The target was the KH-like domain of the GTPase Der from Psychrobacter sp.

Target sequence: FKVSTNRLTQILEDAVAANPPPMSGGRRIKLRYAHLGGHNPPIIVIHGNQTGSLPKSYQRYLENEFRKVFNLEGTPLKVEFKLNT

Starting antibody Fv, with heavy chain (HC) and light chain (LC) each numbered sequentially: VH: DVQLQESGPSLVKPSQTLSLTCSVTGDVDLVDSISWIRKFPGNRLEYMGYVDNEGEIGYNPSLKSRISITRDTSKNQYYLDLNSVTTEDTATYYCANLSMNYWGQGTLVTVSA VL: DIVLTQSPATLSVTPGNSVSLSCRASQSVKNSLHWYQQKSHESPRLLIKFTDDSMSGIPSRFSGSGSGTDFTLSINSVETEDFGMYFCQQGDSQPVTFGGGTKLEIK

Modelled complex:
């Protein structure tokens, strides 16, 4: 499984545009970029602010968007979140 | 695992500046910003403001003329200054991360002549 | 500012019984409504974020529901360690605001 950071970030941007993350702390949660973080299974790491605040339902939404784009039905895929630090 | 701890004076005179420090230890990468919250006698909570990991600030409009929130990233310390205090600023002051799932223990500050 | 009104102000319950705590917002906060527990001499503890998303380590007897302006925290089979203050907080609009709290006490 190989994919560029640019492609992963574009998929993230499209997913966010279709369904923006919710407000928390009086501000919108911002997801900035995505990259590969590991293998077996593939791990997509998403960076942003307030990523610890994301509800589980939104995390599943993002996982499904990546699964759909890469046609990984029945194949495990993990998404992890990190703070922009 | 991360720990937040407030420190500073417990007694401040009216018209002075209340100054508090929030120290972050442990897994400091779990903290993306610091918010200050205070609890008045009678259990009313007020969100005061924040500073984030990029240096951006946001203040409650009710406090904007008197409040300053700053940070020193080399020390993992965050600071609250509240100017021109009155007895109505008597409260327990907390720092918390932006998601408000990590809180300090709180420090009671009494404003009294 | 968005006003969050919690009711009742005090709720007396016998351990083992179930309770519901209400939080009503003066305008829609969508799902950005969060619940905290605060026991005497402790800092607030986040129980549930975004209406119904329970934090790790929170007992399953705690659950949240609602949307828009009307929200509920439910505690099934209250235990003695559950007594204390409960606050709701909205994160949809600046400034962030909290409800006035509900005190849960032993009957």
């Amino acid at each position: 499984f190989k994919v560029s950071t640019n492609r992963l970030t574009q998929i993230l941007e499209d997913a966010v545009a279709a369904n923006p993350p919710p407000m928390s702390g009086g501000r919108r949660i911002k997801l900035r970029y995505a990259h590969l973080g590991g293998h077996n299974p593939p791990i997509i790491v998403i960076h942003g602010n307030q990523t610890g605040s994301l509800p589980k339902s939104y995390q599943r939404y993002l996982e499904n968007e990546f699964r759909k784009v890469f046609n990984l039905e029945g194949t495990p895929l993990k998404v992890e979140f990190k703070l922009n630090t | 695992d991360v720990q937040l701890q407030e420190s500073g004076p417990s007694l401040v005179k009216p018209s002075q500046t209340l100054s508090l420090t929030c120290s972050v230890t442990g897994d400091v990468d779990l903290v993306d910003s610091i918010s200050w919250i205070r609890k008045f006698p009678g259990n009313r909570l007020e969100y005061m403001g924040y500073v984030d990991n990029e240096g951006e600030i946001g203040y409650n409009p009710s406090l904007k003329s008197r409040i300053s929130i700053t940070r020193d990233t080399s020390k993992n310390q965050y600071y609250l200054d509240l100017n021109s205090v009155t007895t109505e600023d008597t409260a327990t002051y907390y720092c918390a991360n932006l998601s408000m799932n990590y809180w300090g223990q709180g420090t009671l500050v009494t404003v009294s002549a | 500012d968005i006003v969050l009104t919690q009711s009742p102000a005090t709720l007396s319950v016998t351990p083992g019984n179930s309770v519901s705590l209400s939080c009503r917002a003066s305008q829609s906060v969508k799902n950005s409504l969060h619940w905290y527990q605060q026991k005497s001499h402790e800092s607030p503890r986040l129980l549930i974020k975004f209406t119904d998303d329970s934090m790790s380590g929170i007992p399953s007897r705690f659950s949240g529901s609602g949307s828009g302006t009307d929200f509920t925290l439910s505690i099934n089979s209250v235990e003695t360690e559950d007594f204390g203050m409960y606050f709701c907080q909205q994160g949809d609009s600046q400034p962030v605001t909290f409800g006035g709290g509900t005190k849960l006490e032993i009957k």

Every structure and outcome here was computed by a predictive model, and no binding was measured.

The first round paired HC Ile34Trp with HC Ser99Gly and was predicted to boost binding. Position 34 in CDR-H1 had no steady target contact before or after. In CDR-H3, glycine gave up the serine's hydrogen bond to target Ser53, while neighbouring HC Leu98 gained packing against target Gly25. The loop may have settled differently, but neither mutation could be credited alone. Both were carried forward.

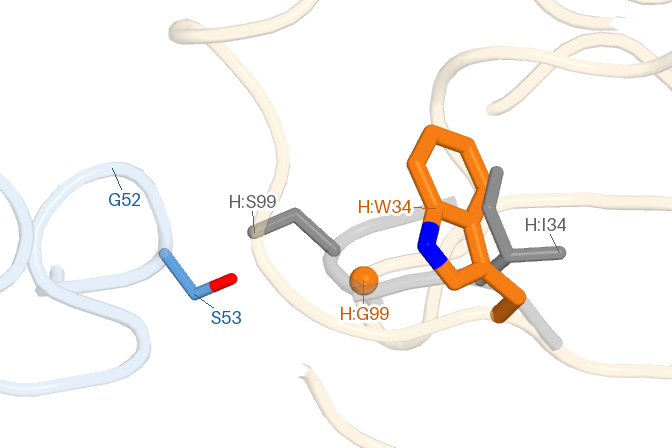
HC Ile34Trp and Ser99Gly near target Gly52 and Ser53, with old side chains gray, new ones orange and target residues blue. Only one of the repeated predictions is pictured each time, with dashes for its possible hydrogen bonds; the text goes by what most predictions agree on, which may be fewer bonds.

HC Leu30Glu, in CDR-H1, was predicted to be neutral. Leucine and glutamate alike only grazed target Leu83, which probably explained why a new charge mattered so little. Leucine stayed.

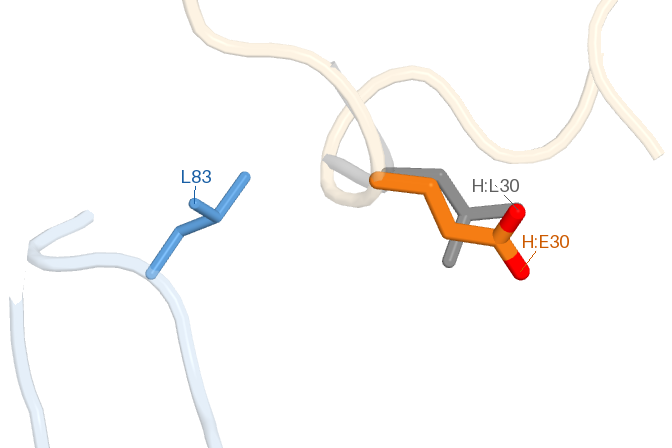
HC Leu30Glu beside target Leu83.

HC Asp32Ile, in the same loop, was predicted to diminish binding sharply. The aspartate had hydrogen-bonded to the backbone of target Gln50 and packed against target Leu83. With isoleucine the antibody could not be placed reliably, plausibly because a branched hydrocarbon cannot supply that hydrogen bond. The mutation was dropped.

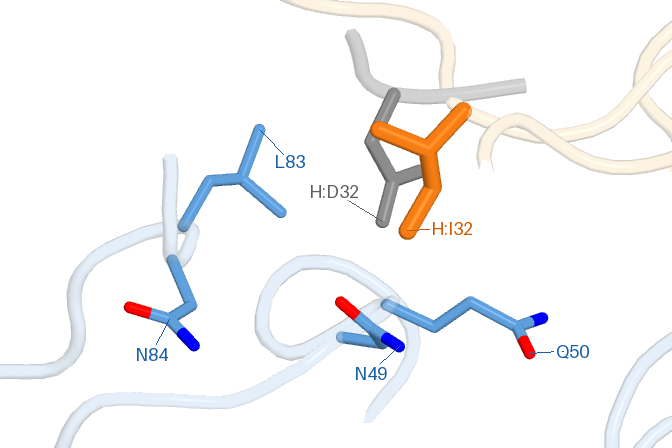
HC Asp32Ile among target Asn49, Gln50, Leu83 and Asn84.

LC Asp53Asn with LC Ser54Val, both in CDR-L2, gave a poorer predicted binder and was set aside. Asparagine preserved the packing against target Pro55 and Lys56 and the hydrogen bond to that lysine's backbone, but lost the salt bridge. At position 54, a main-chain hydrogen bond to the same lysine faded to a glancing contact. Either loss could have contributed.

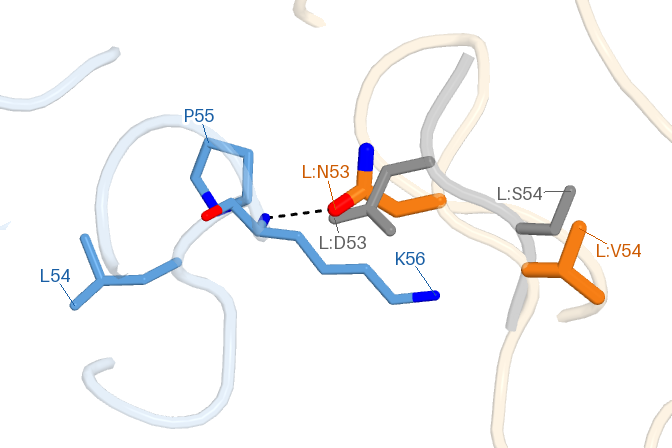
LC Asp53Asn and Ser54Val beside target Leu54, Pro55 and Lys56.

The variant carrying LC Ser32Asn and LC Asp92Asn was predicted to bind more weakly and was not kept. In CDR-L1, asparagine reproduced the serine's hydrogen bond to the backbone of target Met23, and position 92 in CDR-L3 remained peripheral. However, LC Phe50 lost its packing against target Met23 and Ser24, so the larger residue at 32 may have disturbed the local fit.

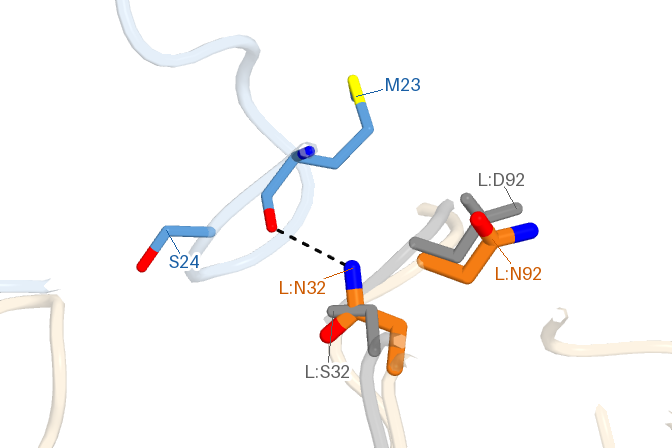
LC Ser32Asn and Asp92Asn near target Met23 and Ser24.

Combining LC Ser32Ile with LC Gln94Glu was predicted to be strongly deleterious, and the pair was discarded. No dependable complex emerged. Isoleucine lacked the hydroxyl that had bonded to target Met23, and glutamate added charge where the CDR-L3 glutamine had rested on target Gly26, but their effects could not be separated.

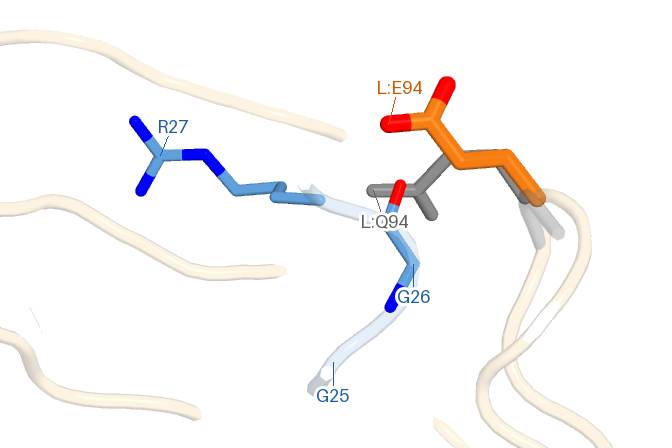
LC Gln94Glu near target Gly25, Gly26 and Arg27, with the variant superimposed on the earlier design's pose.

HC Gly99Pro left predicted binding essentially unchanged. Proline packed against target Ser53, which glycine had only brushed, and LC Phe50 also came to rest on that serine. Meanwhile HC Leu98 lost its packing against target Gln50. These changes may have cancelled out, and glycine was retained.

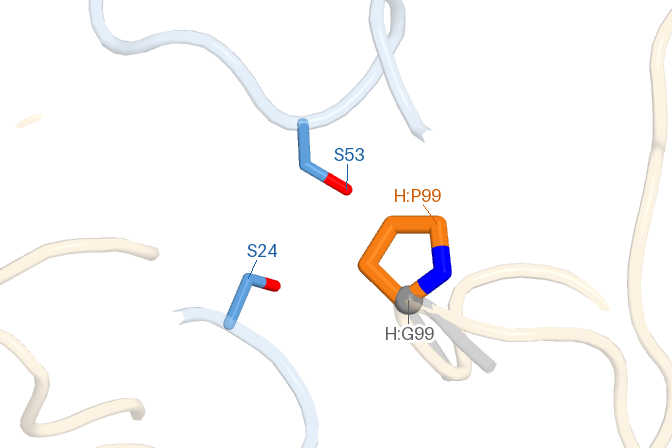
HC Gly99Pro with target Ser24 and Ser53.

LC Asp53Ser was predicted to bind far more weakly than the best design so far. The short, neutral serine scarcely reached target Pro55 and Lys56, forfeiting the packing, backbone hydrogen bond and salt bridge together. As a lone mutation, it showed how much the model depended on this position, and it was rejected.

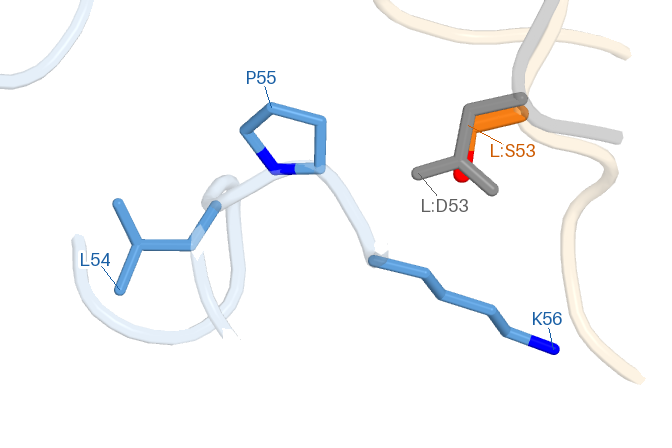
LC Asp53Ser beside target Leu54, Pro55 and Lys56.

HC Leu98His together with LC Lys49Leu produced a much poorer predicted binder, and neither was adopted. Histidine kept the packing against target Gly25 and Gln50 and added hydrogen bonds to target Arg27, Gln50 and the Ser24 backbone. HC Ser33 also gained a bond to that arginine. On the light chain, the framework lysine's hydrogen bonds to the backbone of target Gly52 and Leu54 gave way to leucine packing against target Ser53. That loss, or the cost of burying a polar histidine, may have outweighed the new bonds.

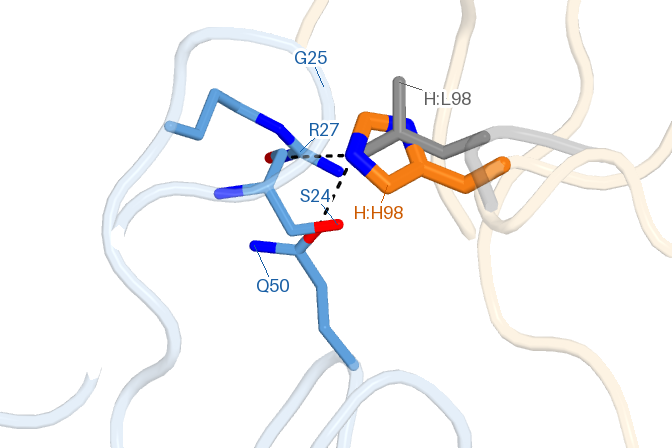
HC Leu98His among target Ser24, Gly25, Arg27 and Gln50.

HC Asp32Glu and LC Gln94Leu were jointly predicted to diminish binding and went no further. Glutamate maintained the backbone hydrogen bond to target Gln50 and packed against target Asn49, Gln50 and Leu83, while leucine still lay on target Gly26. Elsewhere, HC Glu56 lost a salt bridge to target Arg27, and HC Leu98 lost its packing against target Gly25. One or both mutations may have shifted the interface at the expense of other contacts.

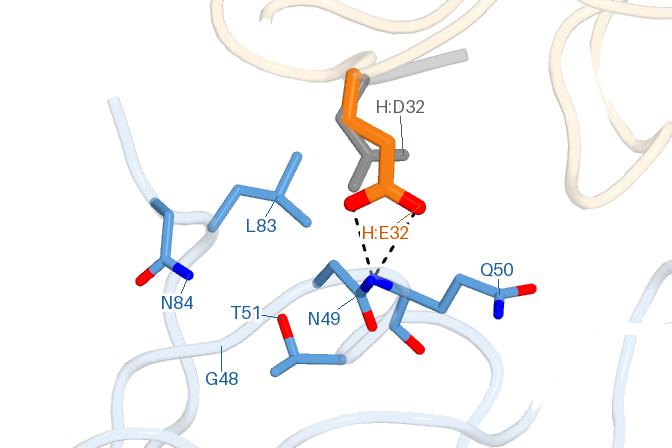
HC Asp32Glu with target Gly48 through Thr51, Leu83 and Asn84.

LC Ser32Phe with LC Asp92Asn was predicted to be highly deleterious and was abandoned. The model found no trustworthy binding arrangement. Because the same Asp92Asn mutation had allowed one alongside Ser32Asn, suspicion fell on phenylalanine, which was bulky and unable to replace the serine's hydrogen bond to target Met23.

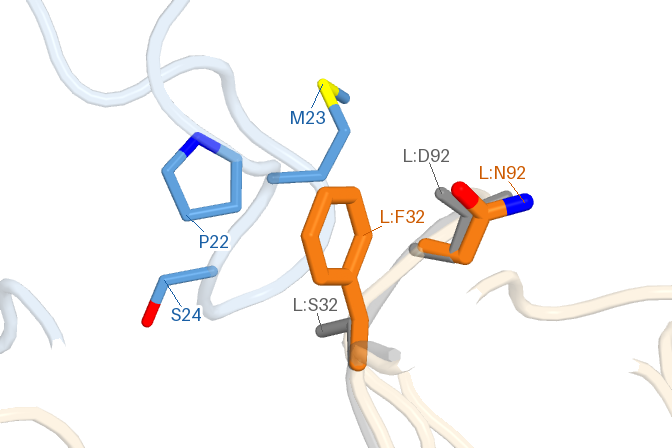
LC Ser32Phe and Asp92Asn near target Pro22, Met23 and Ser24, with the variant overlaid on the earlier design's pose.

With LC Ser32Met and LC Ser93Asp, the antibody was predicted to bind more weakly, so both serines stayed. Methionine exchanged the backbone hydrogen bond for packing against target Pro22 and Met23, and LC Phe50 lost its packing against target Ser24. Position 93 in CDR-L3 still only skimmed target Gly26. The result fitted a preference for a small polar residue at 32, although that position was never changed alone.

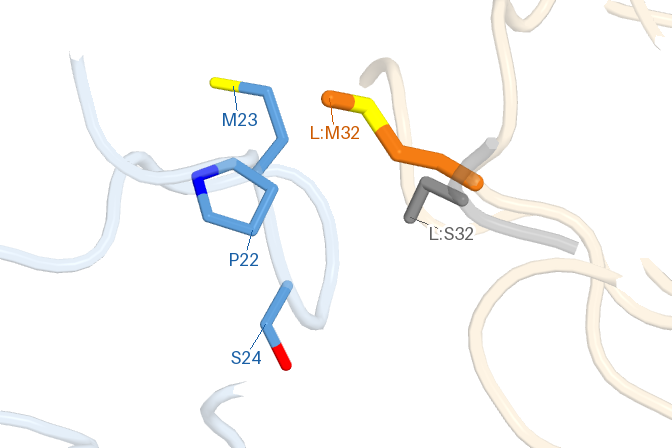
LC Ser32Met beside target Pro22, Met23 and Ser24.

HC Asp32Tyr plus LC Gly91Tyr was predicted to diminish binding severely and was not retained. The complex could not be modelled with confidence. The aspartate had bonded to target Gln50, and the CDR-L3 glycine had formed a backbone-to-backbone hydrogen bond with target Gly26. An aromatic ring could have obstructed either close approach.

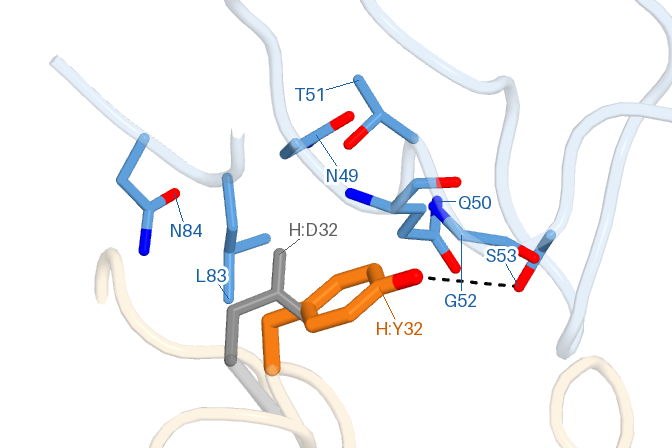
HC Asp32Tyr with target Asn49 through Ser53, Leu83 and Asn84.

HC Asp52Glu, in CDR-H2, was predicted to be beneficial. Both acids formed a salt bridge with target Arg27, so the contacts alone did not explain the gain. Glutamate's extra methylene may have let the carboxylate meet the arginine more comfortably. It joined the best design so far.

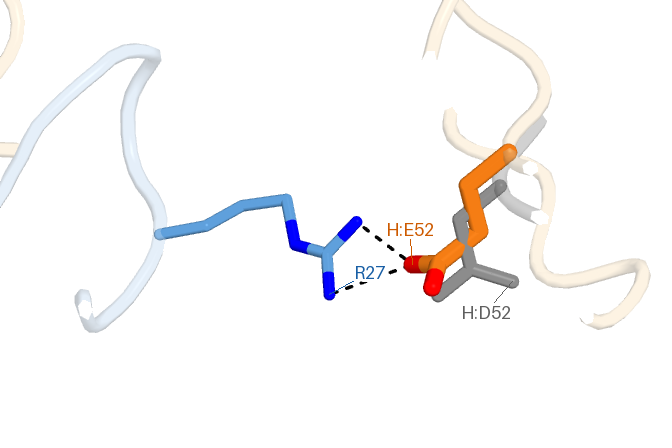
HC Asp52Glu beside target Arg27.

HC Leu30Val with HC Tyr50Arg yielded a poorer predicted binder and was dropped. Position 30 remained at the fringe of target Leu83. In CDR-H2, arginine packed against target Arg27 as tyrosine had, but brought like charges together. Repulsion was the likeliest explanation, and a new hydrogen bond from LC Gln94 to the backbone of target Gly26 apparently did not compensate.

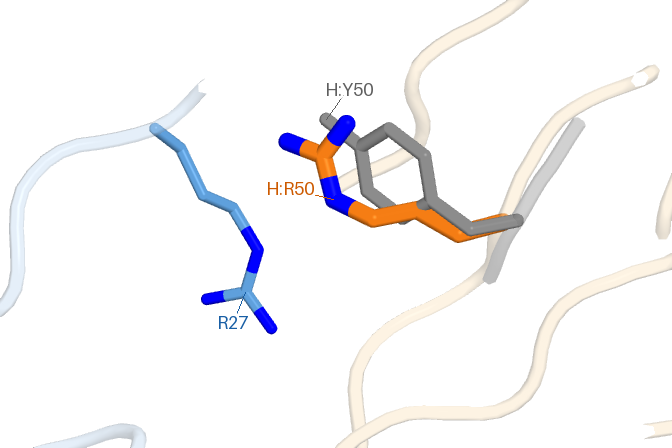
HC Tyr50Arg beside target Arg27.

The variant with HC Asn101Gly and LC Asp53Glu was predicted to bind more tightly, and both mutations were kept. Position 101 in CDR-H3 had no steady target contact in either form. Glutamate retained the packing and backbone hydrogen bond at target Lys56, but not the salt bridge or the packing against target Pro55. LC Lys49 also lost its bond to target Leu54, and LC Phe50 its packing against target Met23 and Ser24. The contacts did not account for the improvement, and neither mutation was tested separately.

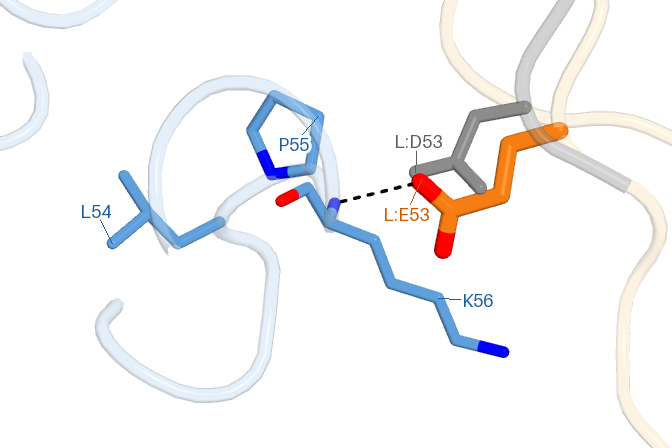
LC Asp53Glu beside target Leu54, Pro55 and Lys56.

This last variant was the best overall, carrying HC Ile34Trp, Asp52Glu, Ser99Gly and Asn101Gly with LC Asp53Glu. It had a confidently modelled interface and was predicted to bind far more tightly than the starting antibody.

Final sequence: VH: DVQLQESGPSLVKPSQTLSLTCSVTGDVDLVDSWSWIRKFPGNRLEYMGYVENEGEIGYNPSLKSRISITRDTSKNQYYLDLNSVTTEDTATYYCANLGMGYWGQGTLVTVSA VL: DIVLTQSPATLSVTPGNSVSLSCRASQSVKNSLHWYQQKSHESPRLLIKFTDESMSGIPSRFSGSGSGTDFTLSINSVETEDFGMYFCQQGDSQPVTFGGGTKLEIK

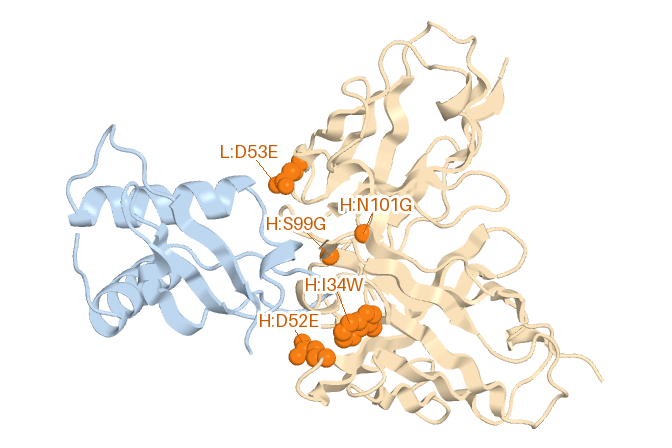
The final complex, with the target pale blue, the antibody pale orange and side chains differing from the start as orange spheres.

The predictions favored a binder that hydrogen-bonded to the exposed backbone of the target's loops and complemented target Arg27. That arginine was best served by glutamate at HC 52, with HC Tyr50 packing against it and HC Ser33 supplying a hydrogen bond. Aspartate was preferred at HC 32 for the backbone of target Gln50. LC 53 did best with an acidic side chain that reached the backbone of target Lys56, although a salt bridge there was not essential. Nearby, LC Lys49 bonded to the backbone of target Ser53, and LC Phe50 packed against target Pro22 and Pro55.

Along the target loop from Met23 to Gly26, the favored designs kept small residues, serine at LC 32 and glycine at LC 91, with LC Gln94 and Val96 lying against the target's glycines. Tryptophan at HC 34 and glycines at HC 99 and 101 accompanied predicted gains, though only in paired mutations. The predictions argued against hydrophobic or bulky replacements at position 32 of either chain, serine at LC 53, a hydrocarbon in place of LC Lys49, and positive charge beside target Arg27, with most of these warnings also resting on paired changes. Added contacts were a poor guide when existing ones were lost in exchange.